Engineer: The target is S-protein homolog 23 from Arabidopsis thaliana.

Target sequence: AGIRIGNELKNKKLLWMRCYSKDDVIGPLIIPIGGHRFNYFGTNIFATTRFMCTLRQGPNYRHHQNFTAFKLYSASDDGGVWDWRAREDGIYLKIKAERGVN

Starting minibinder: MDDDLTPEEVRERSLELVPRIEAALERLGEESVEVPMFVWDGDNRRAYRRQKRILRELLRRLQ

Predicted complex (target, then binder):
């Protein structure tokens, strides 16, 4: 299970990120220009794993968003890696065509 | 980039995502899609409903 956060902002903006669950905190950290961050974590097969993330655009970090970046919906599912892309007009989720996970 | 949008302008941009999300959902399962889930600075109650719909569609694919 995991979260990928990619910085696809224009004009050489850095991306601030902080993600958290009931048990863990990831960051705060800075994702460099054009960079990305993979965040892997274990899931309890009897507990719902949910991560929230806050992203902020540099250099003044005023523009931001909070969102559910990962949520496990089935105990039999590892949830995969949710691939988020921060862009000028918003935050995108990339979903692969062959995402049938069993 | 450096201009702040009014809350009304942010809401309008968030609503403009709806047809784009719907188009992405129609293609899900046939090809990789990049879904514009949220705008920056949004009060995202409506966006959360859209996110729930996309996540529900993903679960249907896993069945």
């Amino acid at each position: 299970a995991g979260i990928r956060i990619g910085n696809e902002l224009k004009n050489k903006k850095l991306l601030w990120m902080r993600c958290y669950s009931k048990d863990d905190v990831i960051g705060p950290l800075i994702i460099p220009i054009g960079g990305h961050r993979f965040n892997y974590f274990g899931t309890n097969i009897f507990a719902t794993t949910r991560f929230m993330c806050t992203l902020r655009q540099g250099p003044n970090y005023r523009h931001h968003q909070n969102f559910t970046a990962f949520k496990l919906y089935s105990a039999s599912d590892d949830g995969g890696v949710w691939d988020w892309r921060a862009r000028e007009d918003g935050i995108y989720l990339k979903i692969k065509a062959e995402r049938g996970v069993n | 980039m450096d201009d702040d949008l009014t809350p009304e302008e942010v809401r309008e941009r968030s609503l403009e995502l709806v047809p784009r999300i719907e188009a992405a959902l129609e293609r899900l399962g046939e090809e990789s899609v990049e879904v514009p889930m949220f705008v920056w600075d949004g009060d995202n109650r409506r966006a959360y409903r859209r996110q729930k719909r996309i996540l529900r569609e993903l679960l249907r694919r896993l069945q």

Analyst: All structures and binding effects discussed here are predicted by computation, not measured in a laboratory.

Engineer: What does W40A/N44S do in the loop after the binder's strand?

Analyst: Predicted binding is essentially unchanged, so the starting design remains the running best. Binder Trp40 nestles among target residues including Leu55, His64 and Ile91, whereas alanine meets only target Asp89. Binder position 44 has little contact either way. The binder also shifts, forming new first-helix contacts that may offset the missing ring.

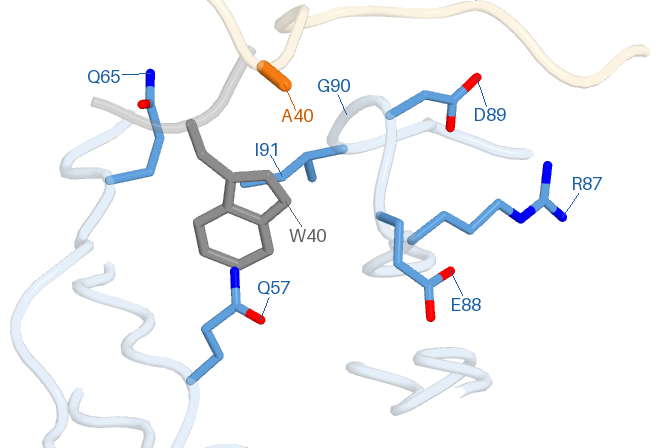
W40A near target Gln57, Asp89 and Ile91, with the old side chain gray, the new one orange and target residues blue. The close-ups each come from a single predicted structure, whose polar contacts are dashed; the text goes by what most predictions agree on, which may be fewer bonds.

Engineer: And V33E/L55Y, in the strand and second helix?

Analyst: Predicted affinity is far lower. Binder Glu33 keeps the backbone pairing with target Ile95 but loses valine's packing. Binder Tyr55 trades leucine's contacts with target Tyr73 and Trp82 for a hydrogen bond to the target's Thr68 backbone. Either loss of hydrophobic contact could be responsible.

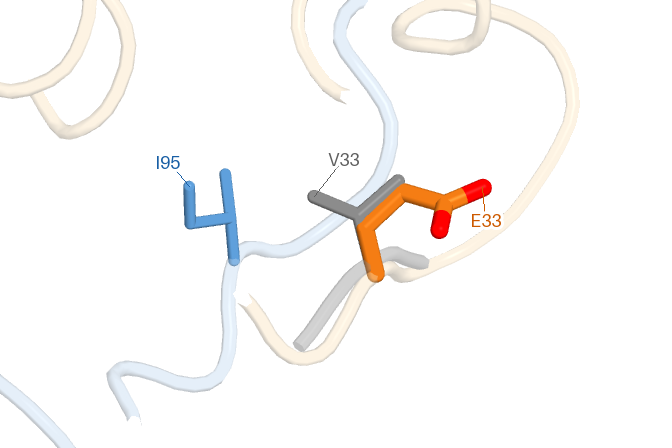
V33E beside target Ile95.

Engineer: How does P36F in the strand fare?

Analyst: It is predicted to stabilize the complex and becomes the running best. Proline touches only target Tyr92, while the larger phenylalanine also reaches Asp89 and Gly90. The benefit may be indirect, because the binder repositions: its Glu12 gains salt bridges to target Arg50 and Lys71, and its N-terminal loop releases target Arg62.

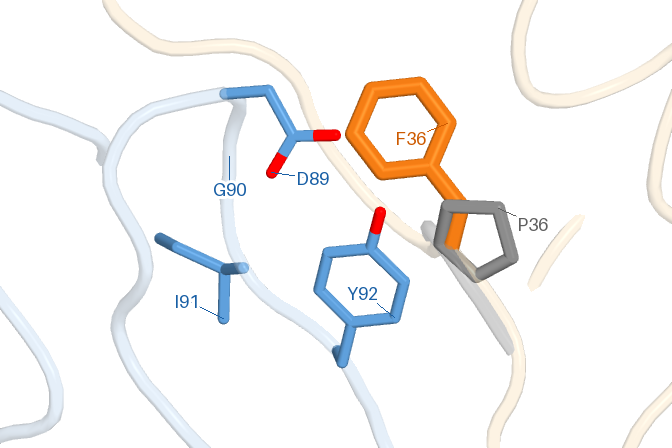
P36F with target Asp89, Gly90 and Tyr92.

Engineer: What about E26K/D41N?

Analyst: The pair is predicted to be neutral and is not kept. Binder Lys26, in the first helix, settles against target Ala97. In the binder's loop, Asn41 still rests on target His63 and hydrogen-bonds to His64, suggesting that aspartate's charge is dispensable.

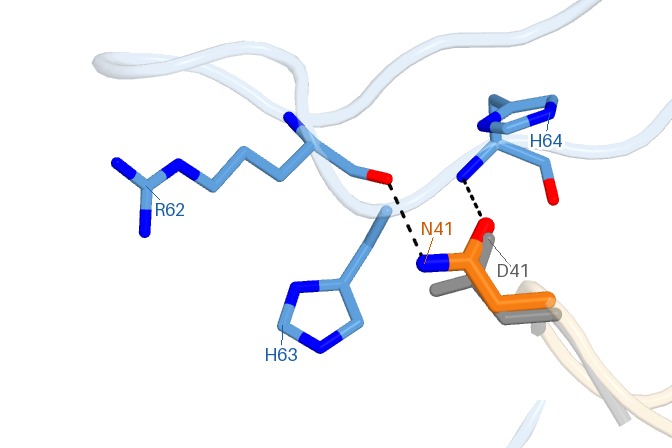
D41N with target Arg62, His63 and His64.

Engineer: What happens with L25A/E30I/F36P?

Analyst: This mutant is expected to be a weaker binder. Shortening first-helix Leu25 removes its packing against target Ile95 and Ala97, and proline again reaches only target Tyr92. Binder loop position 30 stays peripheral. Both packing losses are plausible causes, and they cannot be separated here.

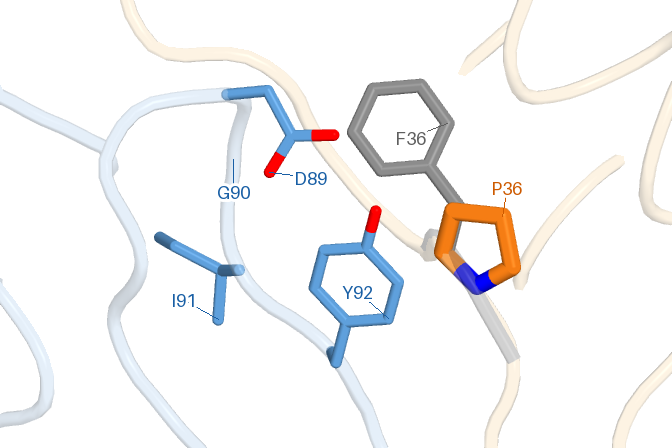
F36P with target Asp89, Gly90 and Tyr92.

Engineer: And L25G/V35Y/F36L?

Analyst: Predicted binding is greatly reduced. Binder Gly25 has no side chain to cover target Ile95, and glycine tends to loosen helices. In the binder's strand, Leu36 still touches target Gly90 and Tyr92, and Tyr35 keeps valine's contacts. Tyrosine's bulk might, however, help explain why binder Val18 loses target Trp82 and Ile95.

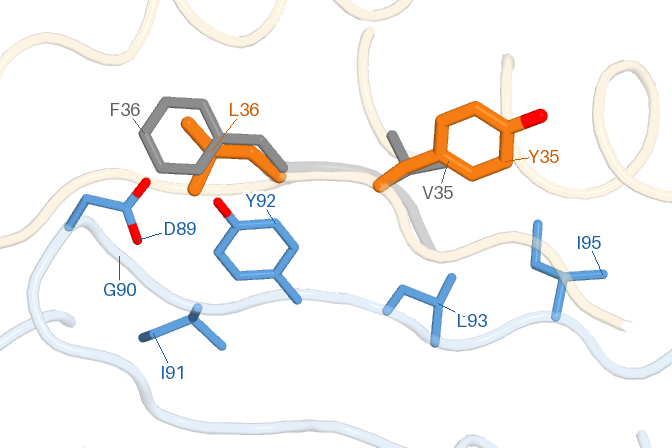
F36L and V35Y along the target's Asp89 to Ile95 stretch.

Engineer: What does E26R do in the first helix?

Analyst: Predicted affinity is about the same, so the running best stands. Glutamate only grazes the target, while arginine hydrogen-bonds to the target's Ala97 backbone and pairs with its Glu98. Such polar contacts may do little more than repay the cost of displacing water.

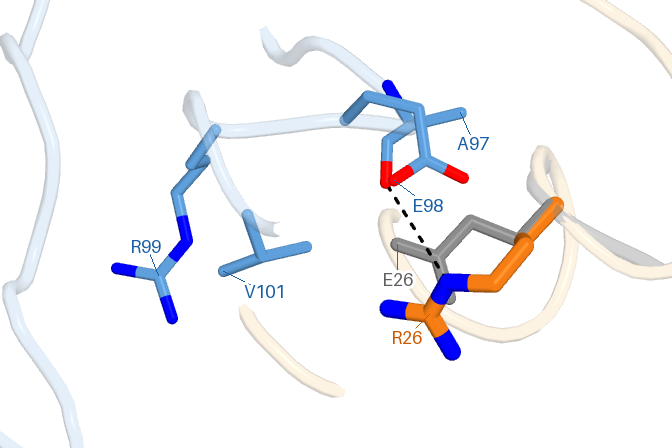
E26R with target Ala97, Glu98 and Arg99.

Engineer: And the neighboring edit, R27Y?

Analyst: It is predicted to be neutral and is left behind. Neither arginine nor tyrosine makes lasting contact with the target from this helix position, which probably explains the indifference.

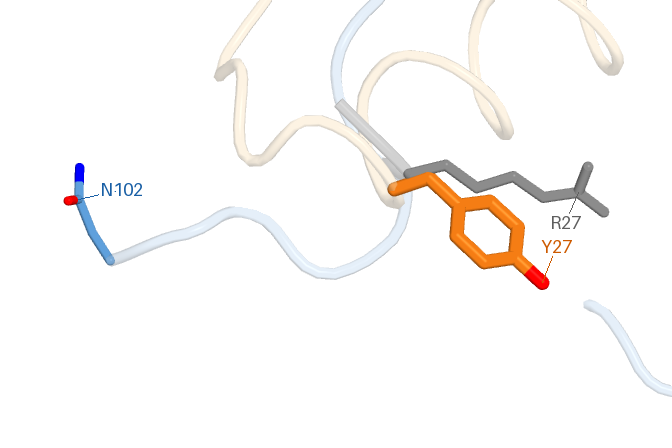
R27Y with target Asn102.

Engineer: How about V18M/E22Y/R27N, all in that helix?

Analyst: Together they are predicted to destabilize the complex severely. Binder Tyr22 gains contacts along target Ile95 to Glu98, and binder Asn27 stays clear. However, binder positions 18, 21 and 25 all lose their hold on target Ile95. Disrupting that hydrophobic cluster may outweigh what tyrosine adds.

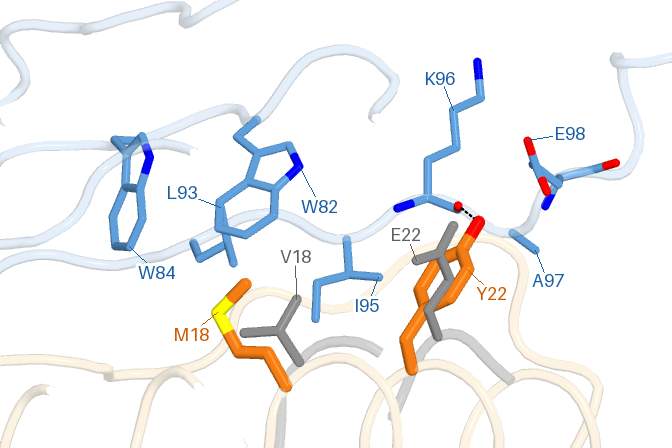
E22Y and V18M with target Trp82, Leu93, Ile95 and Glu98.

Engineer: What does E12Y do, earlier in the helix?

Analyst: Predicted binding is effectively unchanged, and the edit is not adopted. Binder Glu12 forms salt bridges with target Arg50 and Lys71, whereas tyrosine merely brushes the latter. Those charge pairs therefore seem to contribute little.

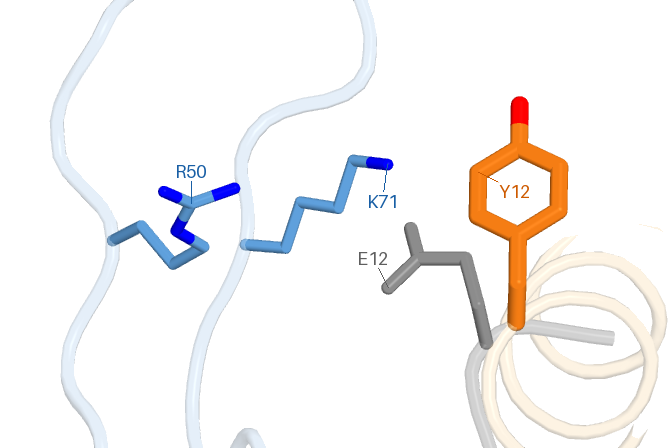
E12Y with target Arg50 and Lys71.

Engineer: And E34D in the strand?

Analyst: It is predicted to be slightly deleterious. The shorter acid retains both the salt bridge to target Arg87 and the packing against target Lys94, so the contacts do not explain the dip.

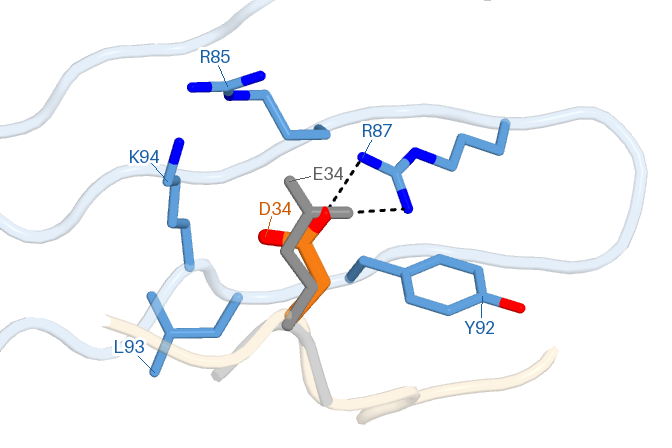
E34D with target Arg85, Arg87 and Lys94.

Engineer: What comes of E16V/E34M/F38I?

Analyst: Predicted affinity hardly moves, leaving the running best in place. Binder Met34 exchanges a salt bridge for packing along target Arg85, Arg87, Tyr92 and Lys94. Further along the strand, binder Ile38 keeps its backbone pairing and leans on target Ile91 instead of Trp84. These trades may balance, while binder helix position 16 remains marginal.

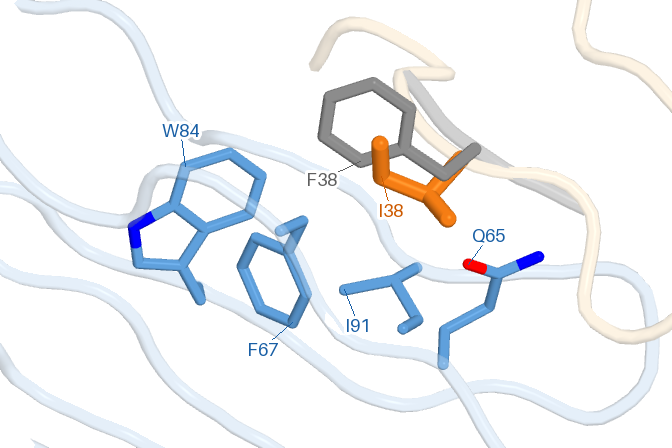
F38I with target Gln65, Phe67, Trp84 and Ile91.

Engineer: What about R11Q/E26R in the first helix?

Analyst: Predicted binding is improved, and both edits join the running best. Binder Arg11 scarcely reaches the target, but glutamine hydrogen-bonds to the target's Asn66 backbone and lies against its Phe67. Binder Arg26 engages target Ala97, and binder Glu22 pairs with target Arg99. Since E26R alone is neutral, R11Q appears to matter, by itself or in combination.

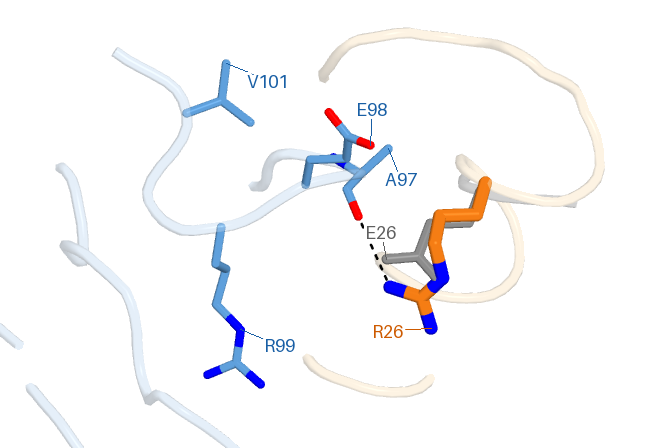
E26R near target Ala97, Glu98 and Arg99.

Engineer: And I21E/E22Y, in the same helix?

Analyst: This mutant is expected to bind about equally well and is not carried forward. Binder Glu21 still touches target Ile95, presumably through its nonpolar stem. Binder Tyr22 loses the salt bridge to target Arg99 but keeps its packing and adds target Ala97, which may compensate.

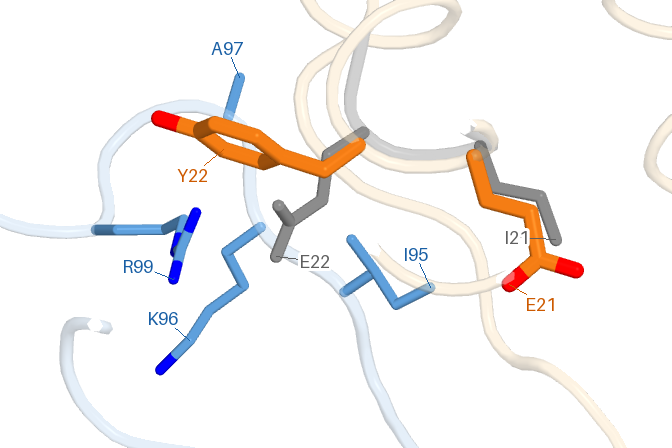
E22Y and I21E with target Ile95, Ala97 and Arg99.

Engineer: How does P19F/S32E compare?

Analyst: The combination is predicted to be neutral, so neither edit stays. Binder Phe19 extends from the helix beyond target Tyr73 to Lys71 and Trp82, and binder Glu32 in the strand pairs with target Lys94. Losing the bridge between binder Glu22 and target Arg99 may cancel those gains.

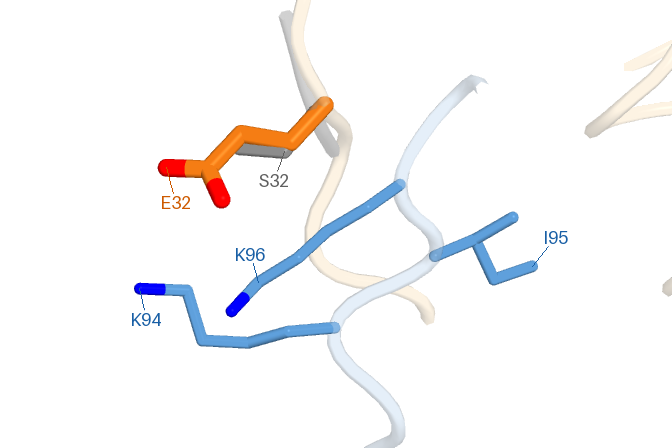
S32E with target Lys94, Ile95 and Lys96.

Engineer: What does M37A do in the strand?

Analyst: The mutant is expected to be a much weaker binder. Binder Met37 lays its long, flexible side chain against target Trp84 and Leu93. Alanine preserves the backbone hydrogen bonding to target Ile91 but reaches neither, pointing to this hydrophobic contact as an anchor.

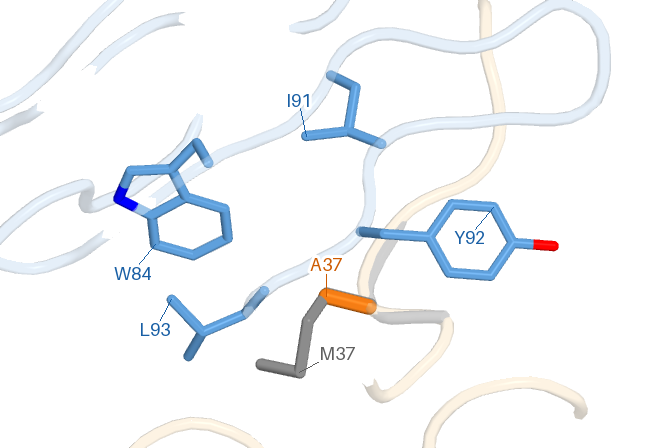
M37A with target Trp84, Ile91 and Leu93.

Engineer: And E8A/V18I/F36P?

Analyst: Predicted affinity is slightly higher, making this the running best. In the binder's first helix, position 8 stays off the interface, while Ile18 meets target Trp82, Leu93 and Ile95 as valine does, perhaps filling the space better. Binder Pro36 gives up target Asp89 and Gly90, so phenylalanine seems unnecessary in this setting. No single edit can be credited.

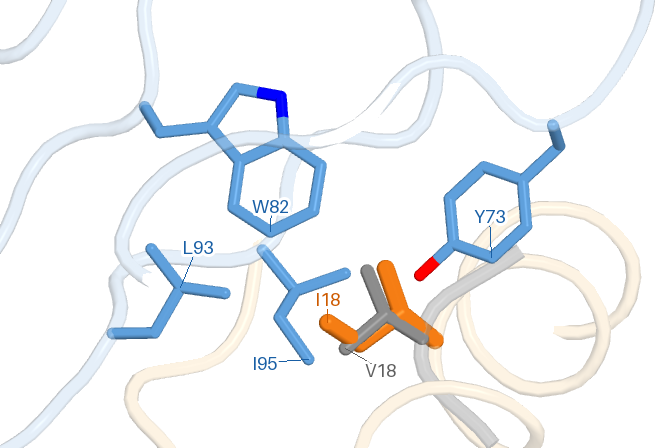
V18I with target Trp82, Leu93 and Ile95.

Engineer: What about L15I/E34D/D41N?

Analyst: Predicted binding is about unchanged, and the edits are not kept. On the binder's helix, Ile15 swaps packing against target Lys71 for Tyr73 and Trp82. Its strand residue Asp34 keeps target Arg87 but loses Arg85 and Lys94, and its loop residue Asn41 still holds target His64. Small gains and losses may cancel.

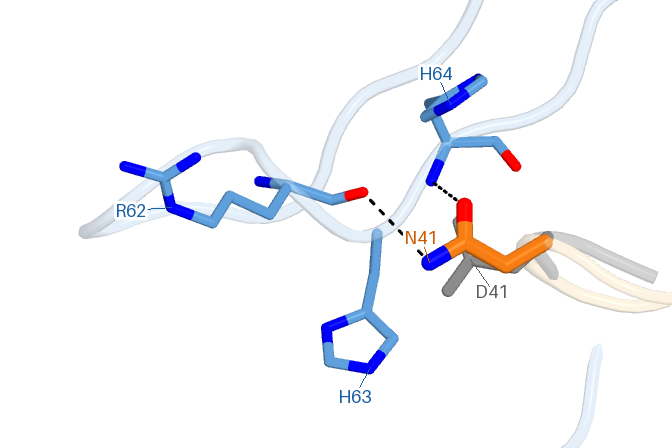
D41N beside target Arg62, His63 and His64.

Engineer: Which design is best overall?

Analyst: The one carrying E8A/R11Q/V18I/E26R, with binder position 36 back to proline. It is expected to be a far stronger binder than the starting design, and its interface is modelled with confidence.

Final sequence: MDDDLTPAEVQERSLELIPRIEAALRRLGEESVEVPMFVWDGDNRRAYRRQKRILRELLRRLQ

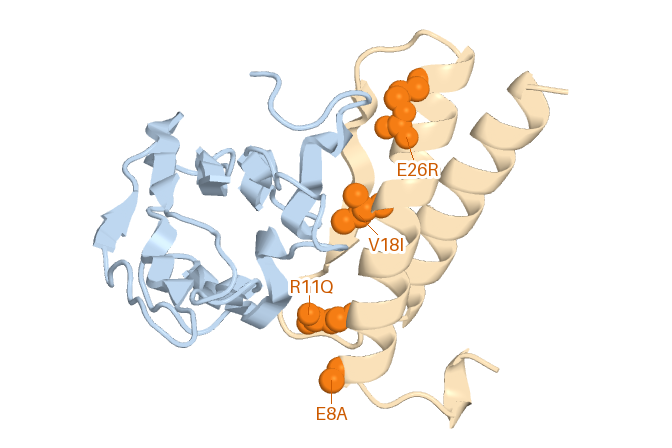
The final complex, with the target pale blue, the binder pale orange and side chains that differ from the start as orange spheres.

Engineer: So what does this target want from a binder?

Analyst: The predictions favor a binder strand, positions 33 to 38, that pairs its backbone with target Ile91, Leu93 and Ile95 and carries a long hydrophobic side chain, Met37, against target Trp84. Alongside it, they favor aliphatic binder residues at 18 and 25 covering target Ile95, and binder Gln11 with Arg26 hydrogen-bonding to the target's backbone.

Binder positions 12, 27, 40 and 41 appear tolerant of the replacements tried, 36 accepts proline or phenylalanine depending on context, and 34 mildly prefers glutamate to aspartate. Extra salt bridges alone offer little predicted benefit. The clearest thing to avoid is truncating binder Met37. Combinations that shrink binder Leu25, pull the first helix off target Ile95, or strip the packing from binder Val33 and Leu55 are also predicted to weaken binding.